# Designing a minibinder for a Desulfovibrio plasmid stabilization protein

The target is a plasmid stabilization protein from Desulfovibrio, or possibly one domain of it.

Target sequence: MKVVWTEAADTDRERIVLFIAADNPHAAIELDALFTAAADSLAALPFRGRIGRVAGTRELVVHKNYILVYGHDALRATLYIKAVVHAALQYPPESVAPDRP

The site is mostly helical, with a charged patch (E7, D10, R13, E14, D32) and a largely nonpolar patch (L18, A21, A22, P25, I29) bordered by D23, N24 and H26.

Starting binder, 94 residues: SEERERERERRERRELIMLLLTLIAFFDDFEEIIKSDDEDPEFKALVKELLTPEVVSFIKSVQKNPRNKNLEQLKYAAEKLKEIHDPIEAAKAQ

Predicted complex (target, then binder):
């Protein structure tokens, strides 16, 4: 299975990395590596993320503050990273099933 | 084909930005590498080639004002690195 980053997701990724780099270039480099590793892991584990807020997507928490939004195109055997978002801004307040461990 | 070309361009742009961030983050370490007798001579030569006076001046300006780095300055520096890198790669491909 192939993993492809959309233009929108690349833009999100770059914006986040450069925002962090303004204060800490080392942390920005490490975070970008975490995005890469997390996205690549989805090729083998496409259901690792929770069901996303947008129909047809899933969401994987990469770092406590960041989420990869992705979808699977089974016809093309391709997983698309559609967005990278800050967890606090994208977390739906009550779309989640009742709290369970 | 155009979609595949745009994907390649985005990947290349990201790689250049990450190279620039690495040079900024580890600038002092790279200067120590150039001075060291323990490092691979080919690696030292590559680091010297990437650390042109223009690039060094930009890195030092960013280090003075780390909170004021912006996307346009980083993009500009990455494109300057590409101008150096692309001719070298073209010559090697002959």
């Amino acid at each position: 299975m192939k993993v492809v980053w959309t233009e929108a997701a690349d833009t999100d990724r770059e914006r986040i990395v450069l925002f962090i780099a303004a204060d800490n270039p080392h942390a920005a480099i490490e975070l970008d590596a975490l995005f890469t590793a997390a996205a690549d892991s989805l090729a083998a584990l496409p259901f690792r993320g929770r069901i996303g807020r947008v129909a047809g997507t899933r969401e994987l928490v990469v770092h406590k503050n960041y989420i990869l939004v992705y979808g699977h195109d089974a016809l093309r055997a391709t997983l698309y990273i559609k967005a990278v978002v800050h967890a606090a801004l994208q977390y739906p307040p009550e779309s989640v099933a009742p709290d369970r461990p | 084909s155009e979609e595949r070309e745009r994907e390649r361009e985005r990947r290349e742009r990201r790689e250049l930005i990450m190279l620039l961030l690495t040079l900024i983050a580890f600038f002092d370490d790279f200067e120590e590498i150039i001075k060291s007798d323990d490092e691979d001579p080919e690696f030292k030569a590559l680091v010297k080639e990437l650390l042109t006076p223009e690039v060094v001046s930009f890195i030092k300006s960013v280090q003075k004002n780390p909170r004021n780095k912006n996307l346009e300055q980083l993009k500009y520096a990455a494109e300057k690195l590409k101008e150096i890198h692309d001719p070298i790669e073209a010559a090697k491909a002959q």

The binder's first helix presents R10, R13 and R14 to the charged patch, then lays I17, M18, L21, I24, A25 and F26 along the site. Each step mutates the baseline, meaning the best design so far, and is compared with it. From here on, residues belong to the binder unless assigned to the target. Every structure and outcome described is computed, and none is measured.

Step 1. What does A25→M/L74→V do? Prediction: The design ranks worse, and the baseline stays. A25 in helix 1 lies against target P25 and H26, and L74 in helix 4 against target L18. The variant cannot be placed reliably on the target, so its contacts are unknown. Methionine may crowd a close fit, or the shorter valine may leave a gap.

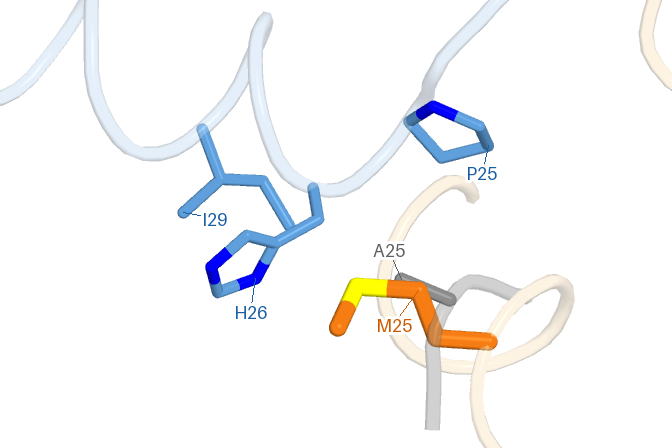
A25→M near target P25, H26 and I29, with the old side chain gray, the new one orange and target residues blue. Dashes in these pictures mark polar contacts in a single prediction; the text follows the consensus of the predictions, so the two can differ.

Step 2. How does D28→Q/A93→N fare? Prediction: It brings a large predicted gain and becomes the baseline. D28 in helix 1 has no lasting partner, whereas Q28 rests on target P25. Position 93 in helix 4 has no stable contact either way. I17 and L21 now reach target L18, and Q63 hydrogen-bonds to the backbone of target A21, while A25 and F26 give up contacts. Glutamine may help the binder settle differently, though neither mutation is tested alone.

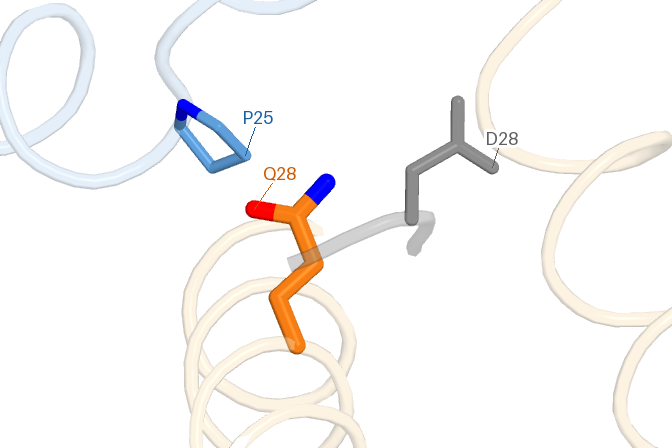
D28→Q beside target P25, with the old binder overlaid on the new pose.

Step 3. What follows from Q63→M/P66→D in helix 3? Prediction: The variant is predicted to bind more weakly and is dropped. Q63 hydrogen-bonds to the backbone of target A21 and A22; methionine lacks the amide and only grazes target A21. D66 still meets target L18, but sets a charge against a nonpolar side chain, and I17 and L21 lose that leucine. Either mutation could be responsible.

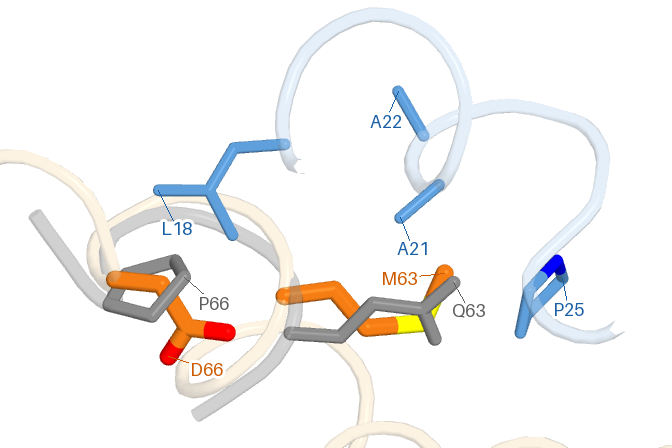
Q63→M/P66→D with target L18, A21, A22 and P25.

Step 4. What happens with R10→E/R13→E in helix 1? Prediction: The result is a large predicted loss, so both arginines stay. R10 and R13 form salt bridges with target D10 and E14, respectively. The glutamates lose both, and the one at position 10 sits near the like charge of target E7. R14 finds new salt bridges to target E7 and E14, but these apparently cannot offset two charge reversals facing an acidic surface.

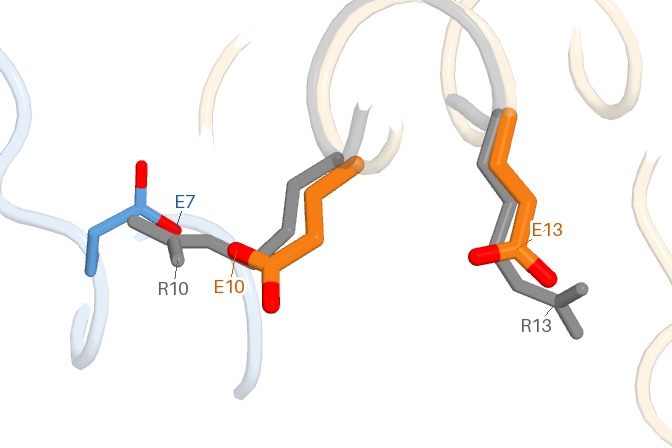
R10→E/R13→E near target E7, with the old binder overlaid on the new pose.

Step 5. Where does L21→Q/Q63→M rank? Prediction: It ranks far worse and is set aside. In the baseline, L21 nestles among target L18, A21 and I29, while Q63 bonds to the target backbone. No dependable placement emerges for the variant. A polar amide probably suits the nonpolar patch poorly, and methionine cannot replace the hydrogen bonds of Q63.

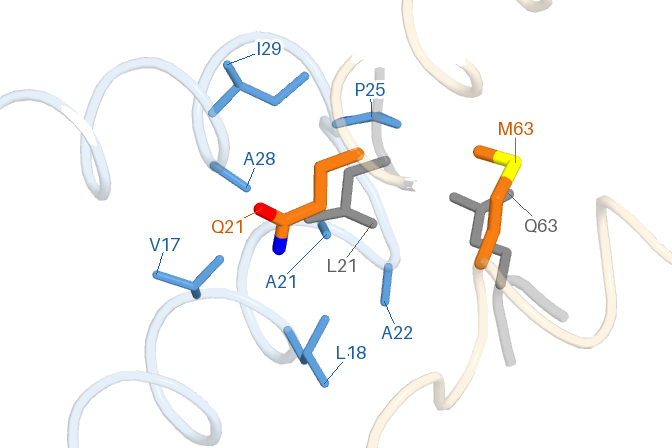
L21→Q/Q63→M overlaid on the earlier pose, with target residues including L18, A21, A22 and I29.

Step 6. What is the effect of R4→Y/T22→L in helix 1? Prediction: The ranking is about level, and the baseline is unchanged. Neither residue at position 4 holds a target contact. Leucine at 22 sits against target I29, which threonine only brushes, but this extra nonpolar contact brings no evident benefit.

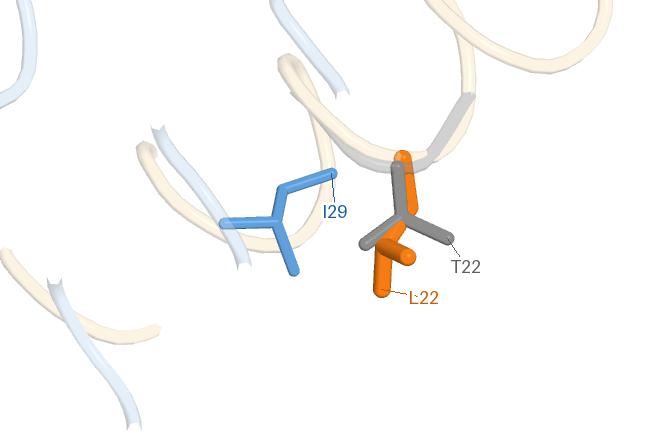
T22→L beside target I29.

Step 7. How does M18→F/R67→Y compare? Prediction: This pair gives a predicted loss and is not kept. F18 touches target I29 and D32, as methionine does. In helix 3, Y67 retains arginine's packing against target E14 and L18 but loses the salt bridge to that glutamate and the contact with target R15. The missing charge may matter, as may the stiffer, bulkier ring at 18.

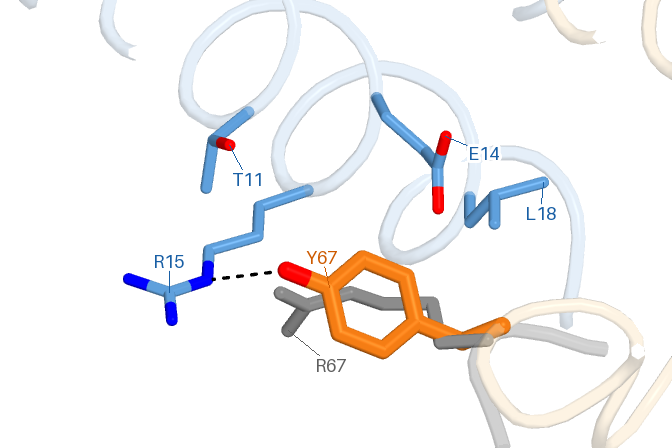
R67→Y with target T11, E14, R15 and L18.

Step 8. What comes of M18→S/Q63→L? Prediction: Binding is predicted to be much weaker, and the baseline stands. M18 spans target I29 and D32, while the short serine scarcely reaches the aspartate. L63 cannot make glutamine's hydrogen bonds and merely skims target A21. I17 and L21 also lose target L18, suggesting that the fit loosens beyond the mutated positions.

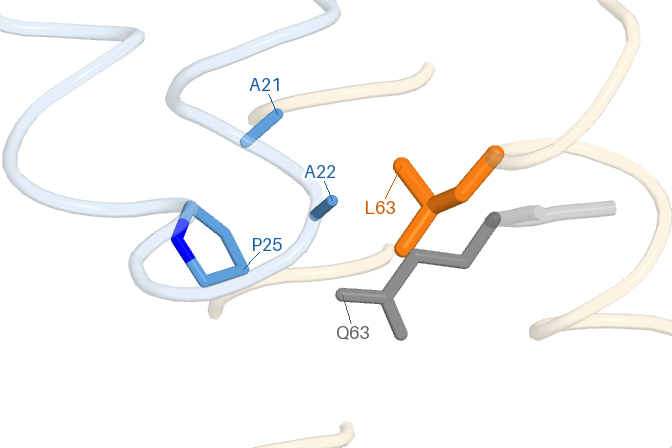
Q63→L with target A21, A22 and P25.

Step 9. What does I17→V/I24→L do in helix 1? Prediction: It ranks better, and both mutations are carried forward. The partners stay the same: target E14 and L18 for position 17, and target P25 for position 24. Nearby, R13 gains packing with target E14, A25 with target P25, and L21 with target A28, while M18 and L21 shed other contacts. A subtle change of fit is plausible, but the contacts give no clear explanation.

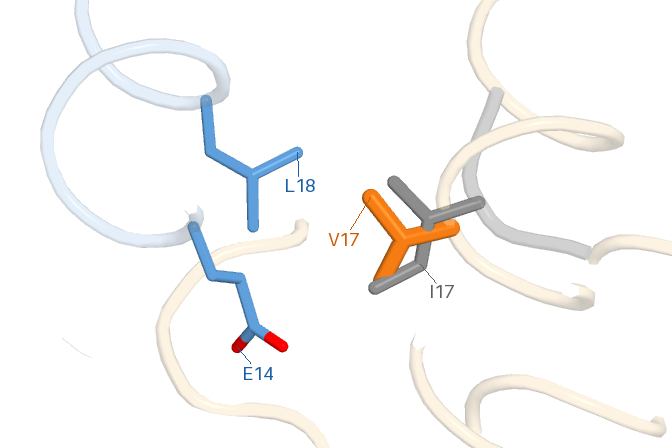
I17→V beside target E14 and L18.

Step 10. How does R14→M/Q28→N turn out? Prediction: Weaker binding is predicted, so neither is kept. M14 removes a close approach of like charges with target R13, but also the salt bridge to target D32. In this baseline, Q28 hydrogen-bonds to target N24 and the backbone of target H26; the shorter asparagine just brushes target P25. The lost polar contacts seem to outweigh any relief from repulsion.

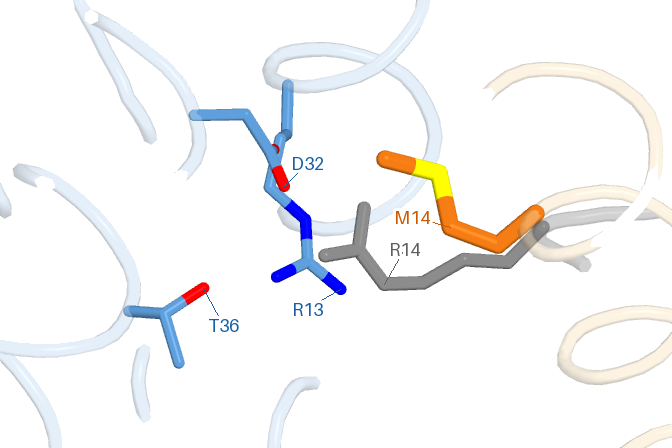
R14→M with target R13, D32 and T36.

Step 11. What happens with R10→Y/V17→N? Prediction: The variant ranks worse and is discarded. Y10 lies against target D10 without arginine's salt bridge or its hydrogen bonds to the backbone of target W5 and T6. N17 gains a hydrogen bond to target E14 but puts a polar group beside target L18. Both mutations could carry a cost, and Q28 also loses its hold on target H26.

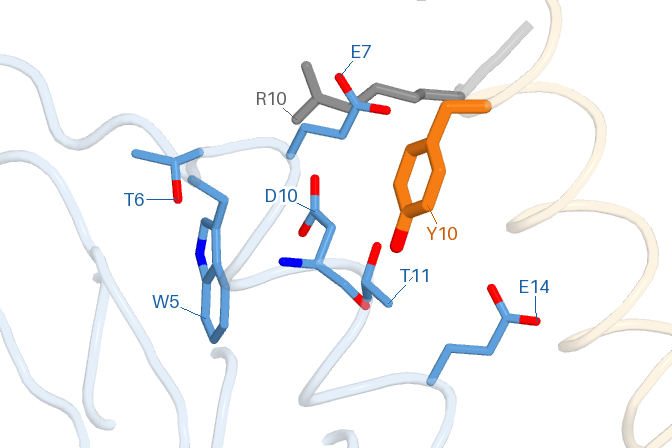
R10→Y with target residues including W5, T6, E7 and D10.

Step 12. Where does E3→R/P66→M rank? Prediction: It is predicted to bind more tightly and becomes the baseline. Position 3, early in helix 1, has no settled target contact before or after. M66, like proline, lies against target L18, and a few packing contacts disappear elsewhere, so the contacts do not explain the gain. Flexible methionine might fit the leucine better, or R3 might make the binder's overall charge more suitable for the acidic patch.

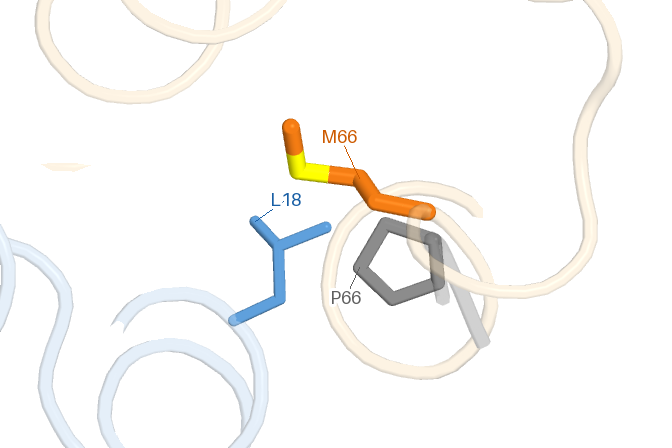
P66→M beside target L18.

Step 13. What is the effect of R13→H/M18→F? Prediction: A predicted loss leaves the baseline in place. Histidine, shorter and usually uncharged, offers target E14 a hydrogen bond in place of arginine's salt bridge and packing. F18 loses methionine's contact with target D32 and finds no regular partner. Both variants containing F18 rank worse, although each includes another mutation that removes a salt bridge.

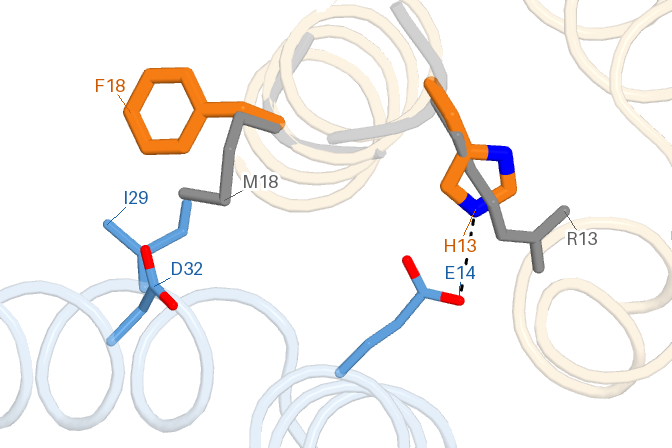
R13→H/M18→F with target E14, I29 and D32.

Step 14. How does V17→I/Q28→F fare? Prediction: There is little change in rank, and the pair is not adopted. I17 makes fuller contact with target E14 and L18. F28 exchanges glutamine's hydrogen bonds for packing across target N24, P25 and H26, while K64 loses its salt bridge to target D23. Added packing may roughly balance the lost polar contacts.

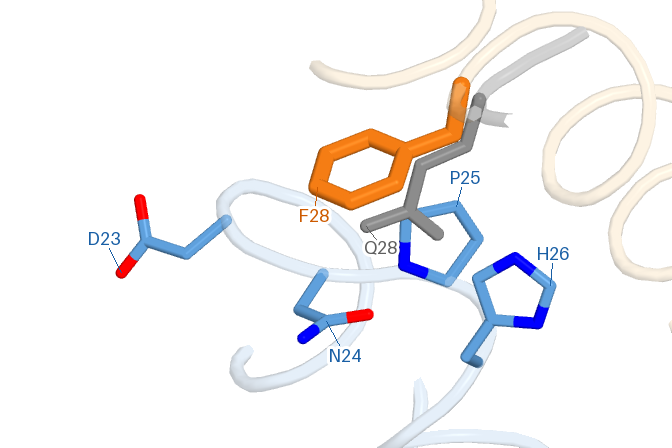
Q28→F with target D23, N24, P25 and H26.

Step 15. What follows from R10→K/A25→H? Prediction: The design ranks worse and is dropped. Lysine keeps the positive charge but not the contacts with target E7 and D10, hinting that arginine's reach and forked tip matter. H25 still touches target H26, but without alanine's backbone hydrogen bond or its contact with target P25. Q28 and D29 also lose their bonds to target H26, perhaps because the larger side chain is in the way.

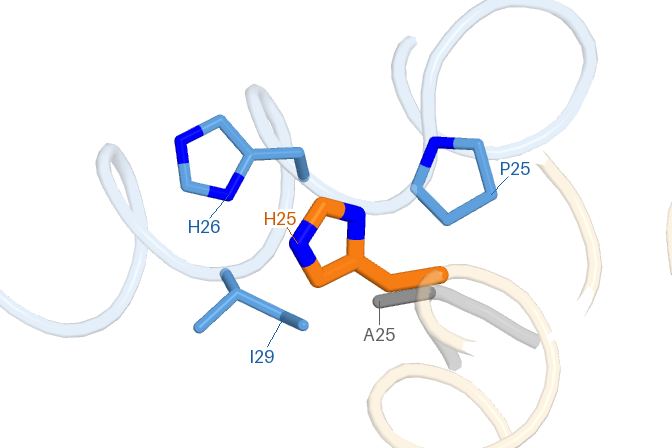
A25→H with target P25, H26 and I29.

Step 16. What does Q28→E/K48→A do? Prediction: Predicted binding is about the same, and the baseline stays. E28 loses glutamine's hydrogen bonds and only skims target residues D23 to H26. Position 48 in helix 2 has no persistent target contact in either form. The hydrogen bonds of Q28 therefore appear dispensable here.

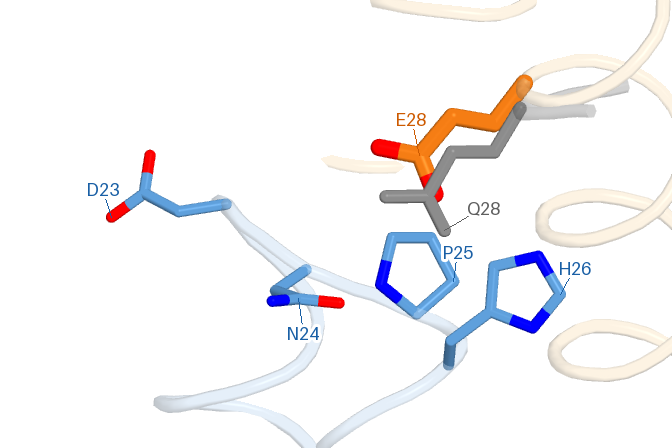
Q28→E with target D23, N24, P25 and H26.

Step 17. How does R10→D/Q63→Y compare? Prediction: It ranks far worse, and neither mutation is retained. Aspartate at 10 is short and negative, and loses arginine's contacts with target E7 and D10. Y63 only grazes target A21 and A22, where glutamine bonds to the backbone. Q28 also parts from target N24 and H26. Disturbing both ends of the interface at once may explain the size of the loss.

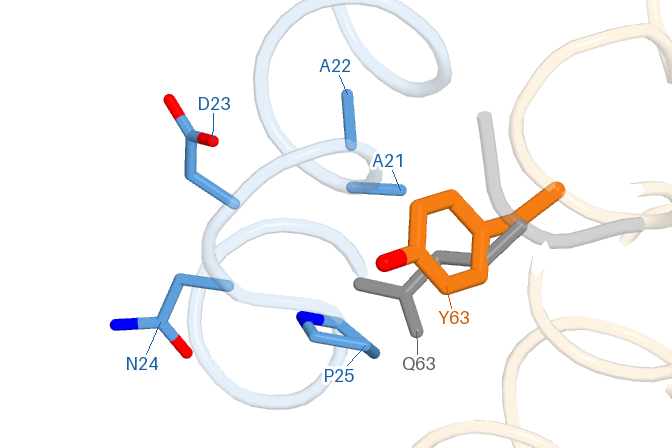
Q63→Y with target A21, A22, D23, N24 and P25.

Step 18. What comes of Q28→S/M66→A? Prediction: The variant roughly ties with the baseline, which is retained. Serine keeps a hydrogen bond to target H26 but not to target N24. A66 hardly reaches target L18, while V17 gains contact with target E14. Both positions seem to tolerate small side chains, which cautions against crediting methionine's packing for the gain in step 12.

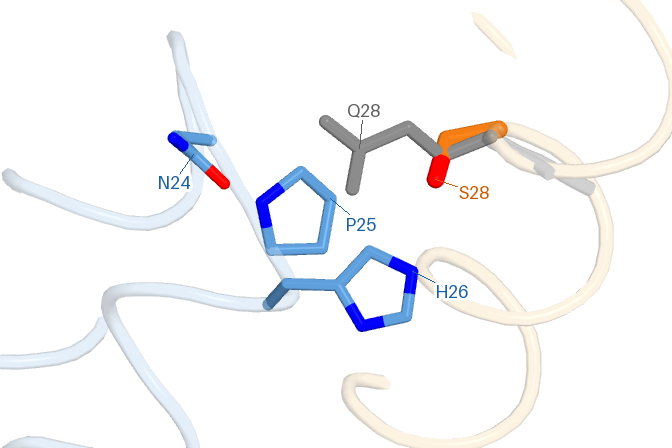
Q28→S with target N24, P25 and H26.

Step 19. What happens with L24→Y/A25→L? Prediction: The predicted loss is large, and the baseline holds. Both new side chains still touch target P25, and L25 also touches target H26. However, the backbone hydrogen bond from position 25 disappears, as do the bonds from Q28 to target N24 and H26. The added bulk probably shifts this end of helix 1.

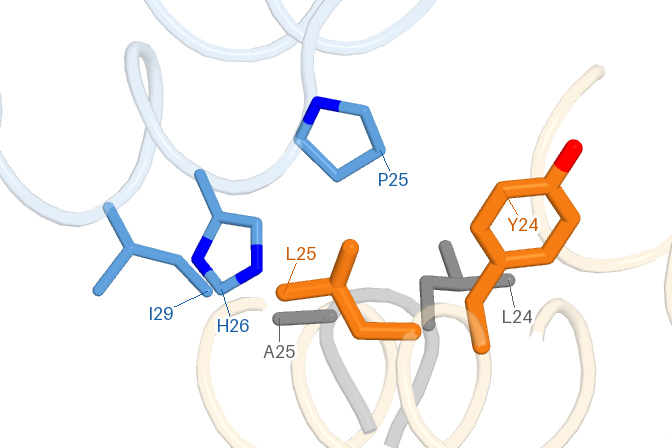
L24→Y/A25→L with target P25, H26 and I29.

The best design overall comes from step 12 and ranks far better than the start, with a confidently predicted interface. It carries E3→R/I17→V/I24→L/D28→Q/P66→M/A93→N.

Final sequence: SERRERERERRERRELVMLLLTLLAFFQDFEEIIKSDDEDPEFKALVKELLTPEVVSFIKSVQKNMRNKNLEQLKYAAEKLKEIHDPIEAAKNQ

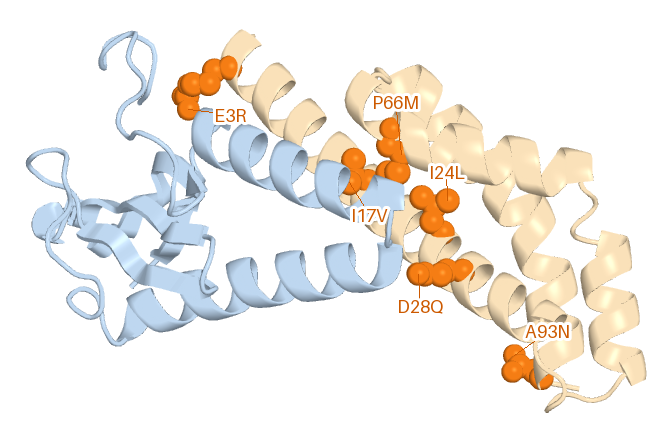
The final complex, with the target pale blue, the binder pale orange and side chains that differ from the start as orange spheres.

What does this target want from a binder? Because the mutations come in pairs, preferences at single positions are inferences. At the charged patch, the predictions favor arginines at binder positions 10, 13 and 14, paired with target D10, E14 and D32. Further along helix 1, they favor nonpolar side chains of modest size: V17, M18, L21 against target I29, L24 against target P25, and a small A25 beside target P25 and H26. In helix 3, they favor glutamine at 63 for its bonds to the backbone of target A21 and A22, accompanied by K64 near target D23 and R67 on target L18.

Positions 28 and 66 are more forgiving: phenylalanine, glutamate or serine at 28 and alanine at 66 all appear in designs that rank about level with the best. The predictions argue against removing or reversing the arginine charges, putting polar residues at 17, 18 or 21, replacing Q63, and adding bulk at 18, 24 or 25.